# Design review: a helical minibinder for RutB

The target is RutB from Clostridiaceae, a peroxyureidoacrylate/ureidoacrylate amidohydrolase. The site is built largely from loops, which surround a pocket lined with aromatic side chains.

Target sequence: MFKLIPEKTALLIIDVQWDFWKFKLPQVPPPTLLPNLKRLIQFCRSKNMKIVYIKHISHNRKSNFFQEGTEGAEIMEEIRPLPEDHIVIKHTPGAFFNSGLDDYLRKHTIENLVITGMQTDHCCDTTTREAHALGYRNYFITDCTATFDMIGENGERISREEIQRIETAILSNGFATCLTMEALMALF

Starting binder, 85 residues: DDDDDDDDDDDDFFDGRNRRQLRRLVRVLGRVRRALENGDAVSDDDIAQLQMFFIALIFALPRSEAGEFLLAAIEEILELVFASR

This is the structural model for those sequences.
């Protein structure tokens, strides 16, 4: 029976920051995301796992979005980091590029990554593919990642549920094990 | 040309996105702005497109002056739409 080793596994929480909730137009992240993340974080703490928050900080000075020092750039209060948690700052979609994340994970002998956060098909996807190339085993958590509706080239709306389903299928084909939070917890 | 030059900073604006997406963004911005000015209802699809472009631009690198201008324009329009609801 396969079991994940907590000491070699890290939880990554990608870009769960106030600015994704700012407009409520037409969508905010789904209402299940924060409760699921809170529950998963509590579980990972009970296993003494490393918990890494990825905080996106934009270099765009003409907007207040994801700006250093603003409330909008802060991690959502419901999942507030503790002093012992690690915070990684990134300026690009992938969490590894020029961020020190790989060095931190290697220092702590991490081999497995639990991927959560926003957006499924953007920063979570890019980070998963980066991690795969670096040799990590990825566990992409389908009910702790989320995205938004998109508008296609011909004006058709593509629902975030369809994007989530297709994206997780794509990532499961060689980049990650895609599974629910409950299925992941059963692996410990 | 060319000289792979700094004149093409606009292409970096979309992380290598083609000019077609830029033109679509400009059209959507204009459509929404005109609707707000006329007191007309703003299309939910147009708002979704603006949200999509807004998020993509927030994460784009390398930074470009055109990209920063468009991001600020989208932010302003989205704030007006939010205030009207």
């Amino acid at each position: 029976m396969f079991k994940l080793i907590p000491e070699k596994t890290a939880l990554l929480i990608i870009d769960v920051q106030w600015d994704f909730w700012k407009f409520k137009l037409p969508q905010v992240p789904p209402p299940t995301l924060l409760p699921n993340l809170k529950r998963l974080i509590q579980f990972c703490r009970s296993k003494n796992m490393k918990i890494v928050y990825i905080k996106h900080i934009s270099h765009n000075r003409k907007s207040n979005f994801f700006q250093e020092g603003t409330e909008g750039a802060e991690i959502m209060e419901e999942i507030r980091p503790l002093p012992e948690d690690h915070i990684v700052i990134k300026h690009t979609p992938g969490a590894f590029f020029n961020s020190g994340l790989d060095d931190y994970l290697r220092k702590h002998t991490i081999e497995n990554l639990v991927i959560t956060g926003m957006q499924t098909d953007h920063c979570c996807d890019t980070t998963t593919r980066e991690a795969h190339a670096l040799g990590y085993r990825n566990y992409f958590i389908t009910d702790c990642t989320a995205t938004f509706d998109m508008i296609g080239e011909n004006g058709e709306r593509i629902s975030r549920e369809e994007i989530q389903r297709i994206e997780t299928a794509i990532l499961s084909n060689g980049f990650a094990t895609c599974l629910t939070m409950e299925a992941l917890m059963a692996l410990f | 040309d060319d000289d792979d030059d700094d004149d093409d900073d606009d292409d970096d604006f979309f992380d290598g996105r083609n000019r077609r997406q830029l033109r679509r963004l400009v059209r959507v911005l204009g459509r929404v702005r005109r609707a707000l000015e006329n007191g007309d209802a703003v299309s939910d699809d147009d708002i979704a497109q603006l949200q999509m472009f807004f998020i993509a631009l927030i994460f784009a690198l390398p930074r470009s002056e055109a990209g920063e201008f468009l991001l600020a324009a989208i932010e302003e329009i989205l704030e007006l739409v939010f205030a009207s609801r």

In the starting model, binder helix 2 sets I55, I58 and F59 among target F20, H56, F65, F66 and F148. Its earlier turns pass between the target's L25–Q27 loop and a strand carrying M150 and I151. Binder helix 3 runs along target F23 and the N60–F65 loop, while helix 1 reaches target G152 and E153.

Every structure and effect described here comes from computation, with nothing measured. Each mutant is compared with the template, meaning the best design up to that point, and all edits are to the binder.

## Helix 2 at the target strand

M52→Q makes predicted binding stronger. In the middle of helix 2, methionine only rests against target M150. Glutamine keeps that contact and adds a hydrogen bond to the backbone of target I151. An exposed strand backbone offers polar groups that an amide can pair with much better than methionine can, which probably explains the gain. Nearby, binder Q51 picks up a hydrogen bond to the side chain of target Q27, although binder F54 and L78 lose touch with target F23. Q52 enters the template.

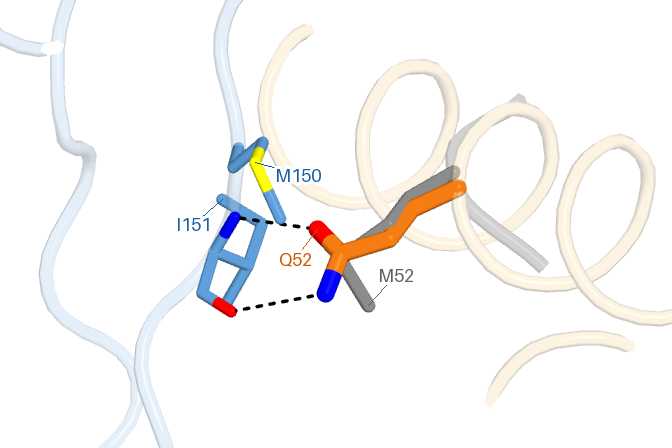
M52→Q beside target M150 and I151, with the old side chain gray, the new one orange and target residues blue. Only one of the repeated predictions is pictured each time, with dashes for its possible hydrogen bonds; only those that persist from model to model count as bonds in the text.

## The polar rim

With R63→E, predicted binding stays put. This arginine, in the loop after helix 2, lies against target H59 and N60 and hydrogen-bonds to the H59 backbone, but it also sits near the like charge of target R61. Glutamate removes that repulsion and keeps only the N60 contact. The two effects may cancel, or neither may matter much. The template keeps R63.

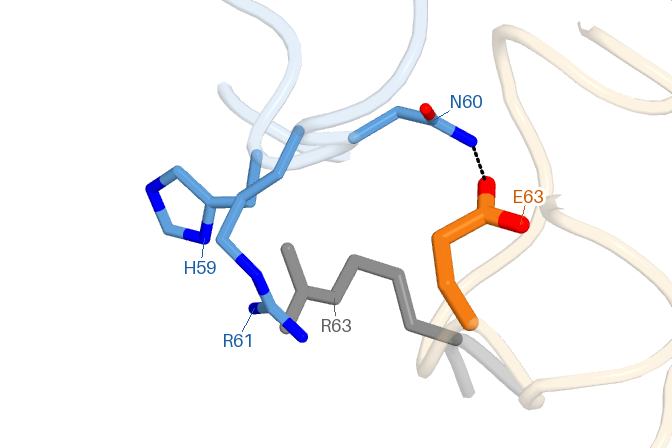
R63→E near target H59, N60 and R61.

The mutant with L61→A, E68→D and E79→I is predicted to be comparable to the template. Alanine gives up the loop leucine's contact with target T92. On helix 3, the shorter aspartate still reaches target N60 and K62 and forms a hydrogen bond to N60, while isoleucine forfeits the salt bridge from E79 to target K24. The lost contacts appear dispensable, unless the new bond compensates for them. None of these edits is kept.

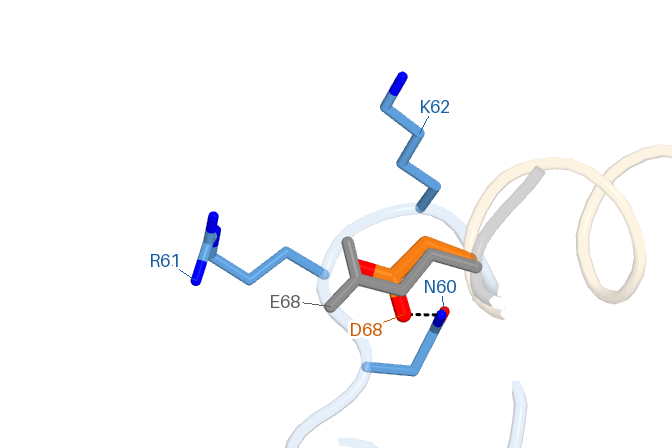
E68→D with target N60, R61 and K62.

E68→W matches the template in the prediction. Tryptophan covers target N60 and K62, as glutamate does, and extends to R61. An indole can lie along the aliphatic stems of lysine and arginine, but the extra coverage brings no evident benefit on this polar loop. E68 stays.

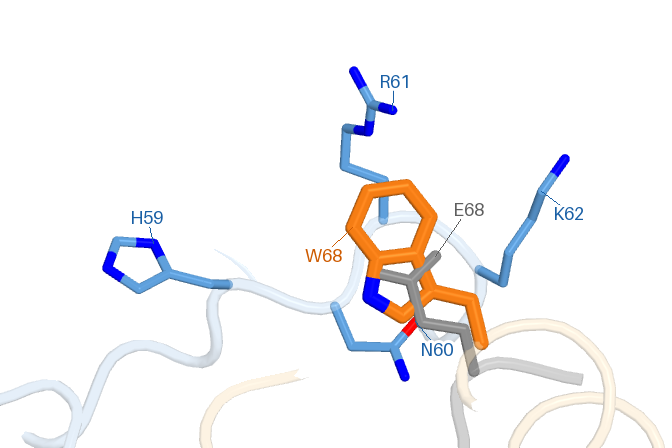
E68→W alongside target H59, N60, R61 and K62.

R24→N looks neutral for predicted affinity. From helix 1, arginine hydrogen-bonds to the backbone of target G152 and forms a salt bridge with target E153. The shorter, uncharged asparagine holds no lasting contact. Exposed charge pairs compete with water and often contribute little, which may be the case here. The template retains R24.

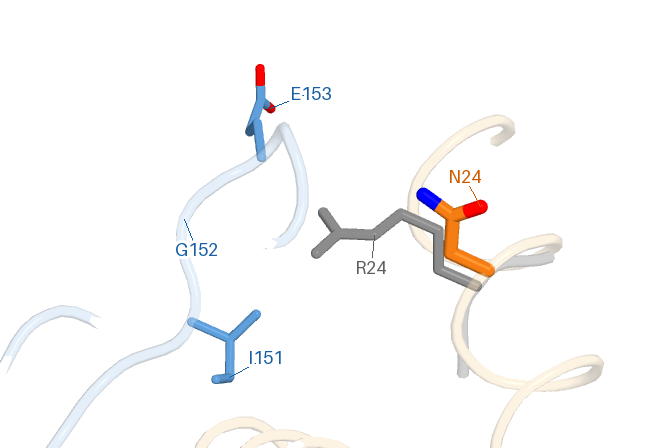
R24→N opposite target I151, G152 and E153.

## The target's F23–Q27 loop and the facing strand

L78→P makes predicted binding far weaker. Leucine sits within helix 3 and leans on target P26. The proline mutant cannot be placed reliably on the target, so there are no new contacts to read. Proline lacks the backbone NH that a helix needs, and a distorted helix 3 is a plausible cause, along with the lost hydrophobic contact. L78 stays.

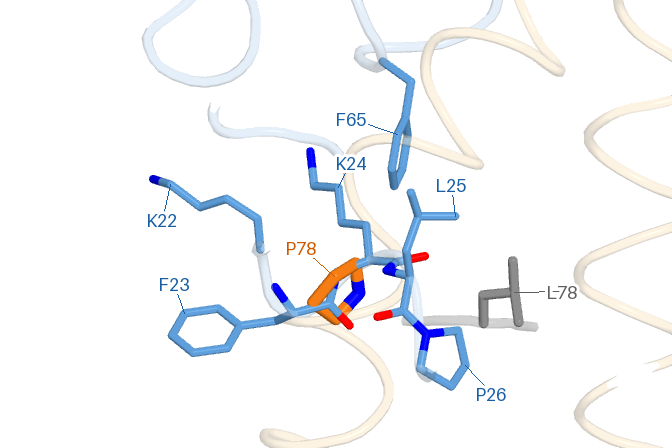
L78→P laid onto the template's pose, beside target K22 through P26 and F65.

With Q52→V, predicted binding goes down. Valine touches target M150 and I151 but cannot make glutamine's hydrogen bond to the I151 backbone, and binder D45 and A48 also lose contact with I151. Both methionine and valine fare worse than glutamine here, which suggests that the polar bond matters more than nonpolar contact alone. The template keeps Q52.

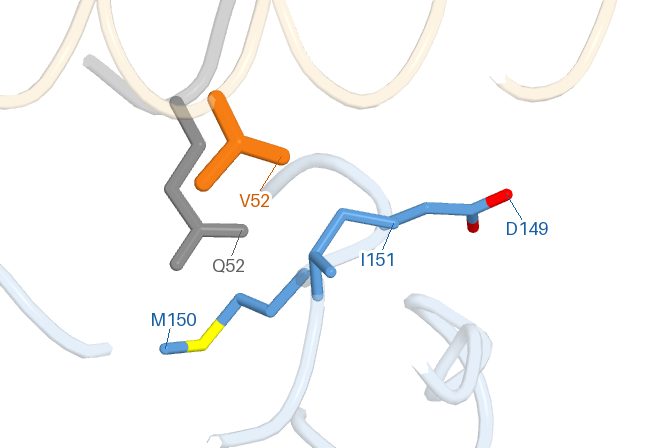
Q52→V against target D149, M150 and I151.

The mutant carrying D44→E, Q51→L and F82→V is a far weaker predicted binder than the template. Beforehand, D44 at the start of helix 2 only grazes target R157, and F82 on helix 3 rests on target F23. Q51 is more deeply involved, lying against target L25, Q27 and F148 and hydrogen-bonding to both the backbone and side chain of Q27. The mutant has no trustworthy bound model. Leucine cannot form those bonds, making it the natural suspect, but the three edits are not separated. All are dropped.

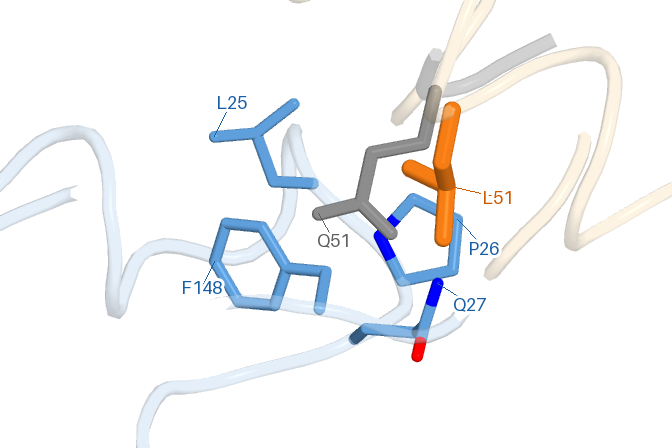
Q51→L laid onto the template's pose, near target L25, P26, Q27 and F148.

R85→Q outperforms the template in the prediction. The C-terminal arginine only brushes target P26, and glutamine has no persistent contact at all. Elsewhere, binder F54 and E75 gain contact with target F23 and binder F82 with target K24, while binder Q51 and I55 lose target F148. Removing a positive charge near a loop that carries lysines might help, but the contacts do not clearly explain the gain. Q85 is carried forward.

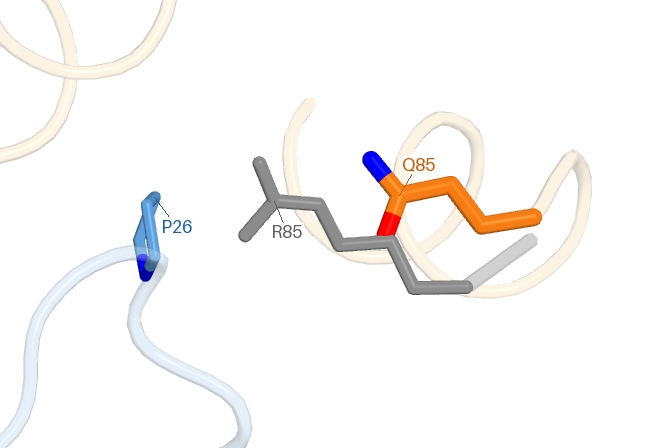
R85→Q near target P26.

F82→V probably leaves predicted affinity unchanged. Near the end of helix 3, phenylalanine now lies against target K24, whereas valine meets target L25 and P26. The loop seems to accept a small nonpolar side chain as readily as a ring. This also makes V82 a less likely cause of the large drop with D44→E and Q51→L, although the template has since changed. F82 stays.

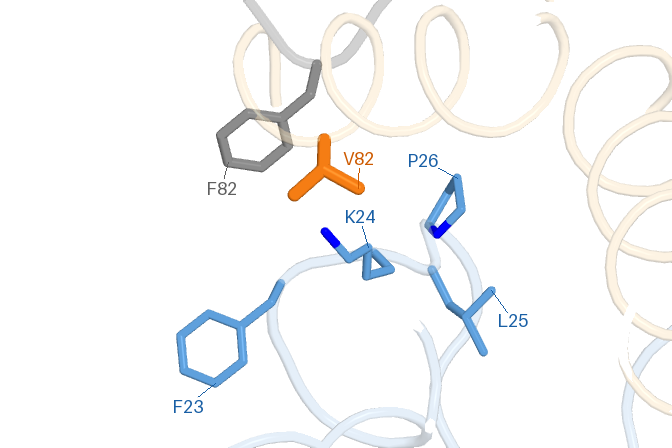
F82→V beside target F23, K24, L25 and P26.

## Along the face of helix 2

Together, I47→L, A48→I and A60→L make predicted binding stronger. L47 keeps isoleucine's contact with target P26. Where A48 touches only target I151, isoleucine spreads across D149, M150, I151 and R157. At the far end of the helix, A60 has no regular partner, but leucine reaches target P93 and H122.

The backbone of binder I58 also gains a hydrogen bond to target H56, while the backbone bond from binder D44 to target R157 disappears. Larger hydrophobic side chains probably fill space that the alanines leave open, though no single edit can take the credit. All three join the template.

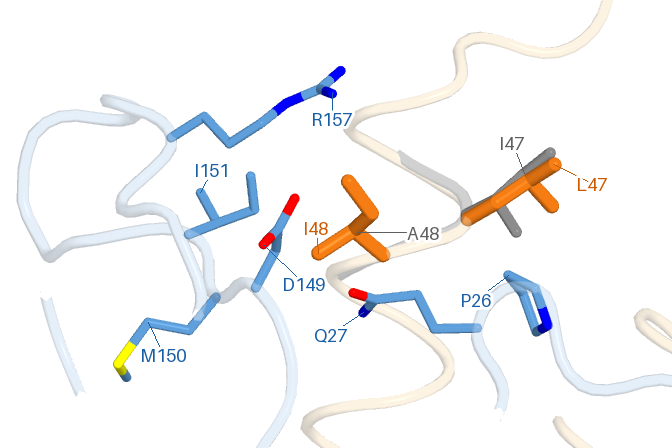
A48→I and I47→L among target P26, Q27, D149, M150, I151 and R157.

## Helix 1 and target E153

With R24→N on this template, predicted binding stays level. Asparagine again loses arginine's hydrogen bond to the target G152 backbone and its salt bridge to E153, and binder Q21 loses its own hydrogen bond to target E153. The same result on two templates supports the view that this patch contributes little. R24 remains.

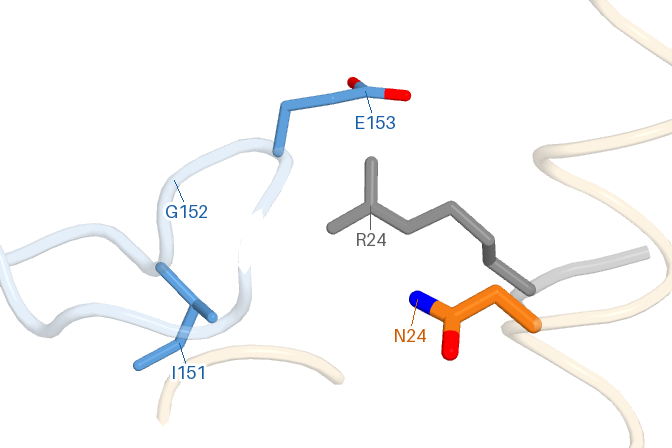
R24→N facing target I151, G152 and E153.

## The aromatic pocket and its surroundings

The mutant with F59→L, E68→N and F82→Q is a weaker predicted binder than the template. F59 sits in the pocket among target D15, F20, H56, F66 and C123. Leucine keeps H56 and C123 and picks up H122, but no longer reaches D15 or the rings of F20 and F66. The backbone bond from binder I58 to target H56 also goes.

N68 trades glutamate's hydrogen bonds with the backbone of target R61 and K62 for one to N60. Q82 replaces the ring's contact with target K24 with bonds to the K22 and K24 backbone and a contact with F23. Positions 68 and 82 tolerate other substitutions, so a less well filled pocket is the likeliest cause, though F59→L is not isolated. The template is unchanged.

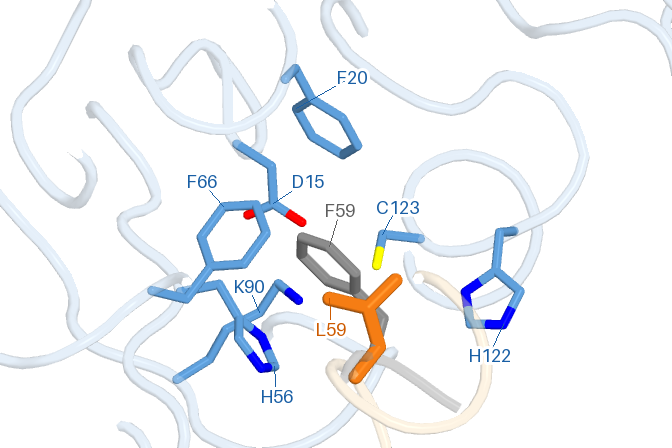
F59→L surrounded by target D15, F20, H56, F66, K90, H122 and C123.

The combination of Q51→R, I55→L and F59→L falls far below the template in the prediction. In the template, Q51 lies along target L25, P26 and Q27 and bonds to the Q27 backbone, I55 meets target Q119 and F148, and F59 fills the pocket. The mutant settles into no dependable position. A long charged side chain, a shifted branch point and a missing ring all alter the same helical face, and any of them could contribute. None is kept.

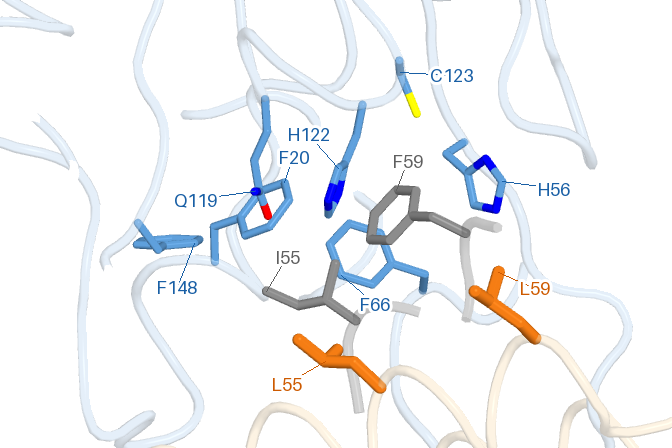
F59→L and I55→L laid onto the template's pose, with target F20, H56, F66, Q119, H122, C123 and F148.

R24→M, Q49→V and Q51→V together signal a large loss of predicted affinity. They remove arginine's bonds to target G152 and E153, the glutamine at 49 that touches target I151, and the glutamine at 51 that bonds to the target Q27 backbone. The resulting complex is too uncertain to interpret. R24's contacts appear expendable with asparagine, so suspicion falls on the valines, whose β-branching also suits a helix poorly. Leucine, arginine and valine at 51 each accompany a large drop, but always alongside other edits. The template stands.

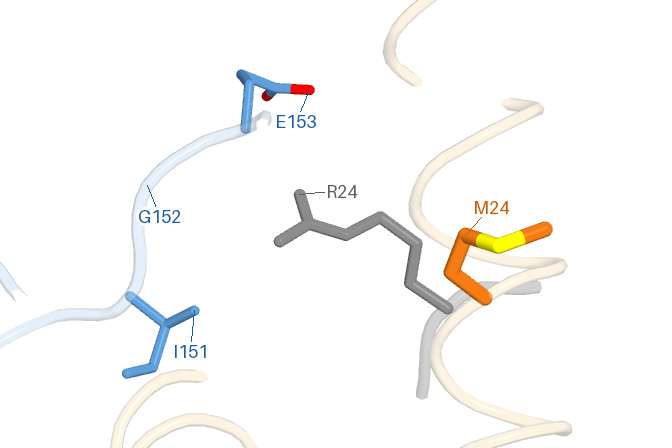
R24→M laid onto the template's pose, near target I151, G152 and E153.

## Around the target's K62–F65 loop

A72→K makes predicted binding no different. On helix 3, alanine hardly reaches target K62, while the longer lysine lies against it. The added contact pairs like charges at the rim and seems to offer no net benefit. A72 stays.

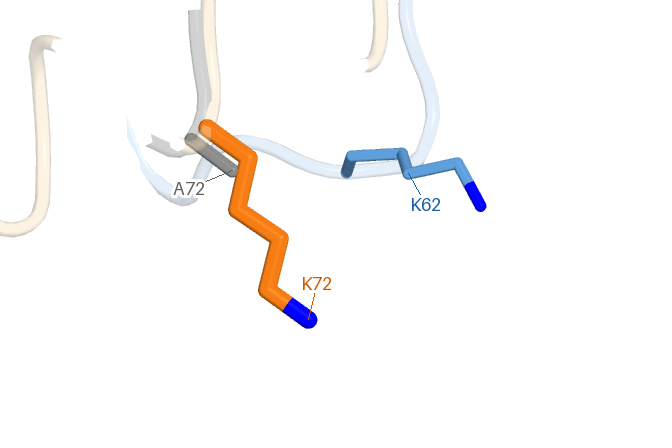
A72→K next to target K62.

With F54→Y, L60→M and F82→I, predicted binding holds steady. Tyrosine keeps phenylalanine's contacts with target L25 and F65, adds F23 and hydrogen-bonds to target S63. I82 still touches target K24. Methionine loses leucine's contacts with target P93 and H122, which binder F59 takes up while leaving target F20 and F66. Gains and losses may balance, so the individual effects are unresolved. None of these edits is adopted.

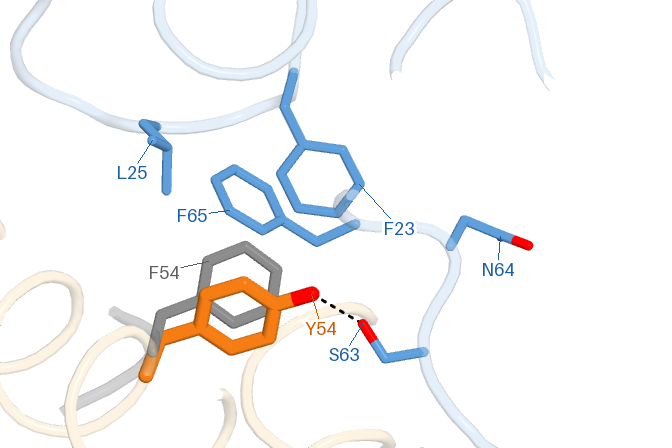
F54→Y with target F23, L25, S63, N64 and F65.

## The resulting design

The best design carries I47→L, A48→I, M52→Q, A60→L and R85→Q. It is predicted to bind far better than the starting binder, and its interface is modelled with confidence.

Final sequence: DDDDDDDDDDDDFFDGRNRRQLRRLVRVLGRVRRALENGDAVSDDDLIQLQQFFIALIFLLPRSEAGEFLLAAIEEILELVFASQ

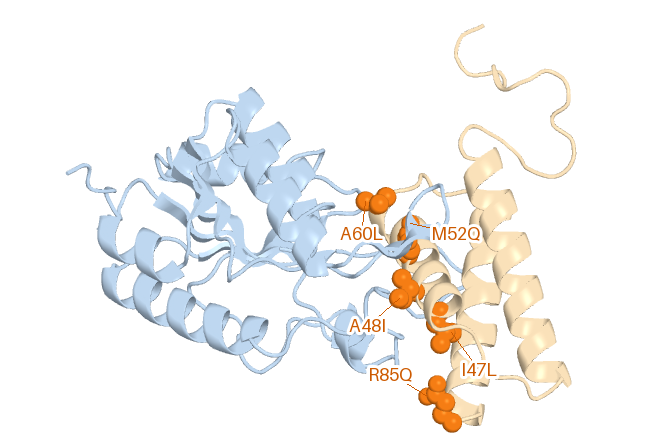
The whole final complex, with the target pale blue, the binder pale orange and side chains that differ from the start shown as orange spheres.

## What this target wants

The predictions favor an interface carried by binder helix 2. The clearest preference is glutamine at 52, which bonds to the backbone of target I151. Glutamine at 51, bonded to the target Q27 backbone, and phenylalanine in the pocket at 59 also appear important, although that evidence comes from combined edits. The hydrophobic set L47, I48 and L60 is favored as a group, with I48 covering the target strand. Binder F54, I55 and I58 supply further nonpolar contact around target F65, F66 and F148, though none is tested alone.

On helix 3, the predictions favor leucine over proline at 78, and at the C-terminus they favor glutamine over arginine. Binder positions 24, 63, 68, 72 and 82 accept the single substitutions tried with little predicted change, so they look like places with room to vary. The changes to avoid are proline within helix 3, methionine or valine at 52 and, more tentatively, replacing Q51 or shrinking F59.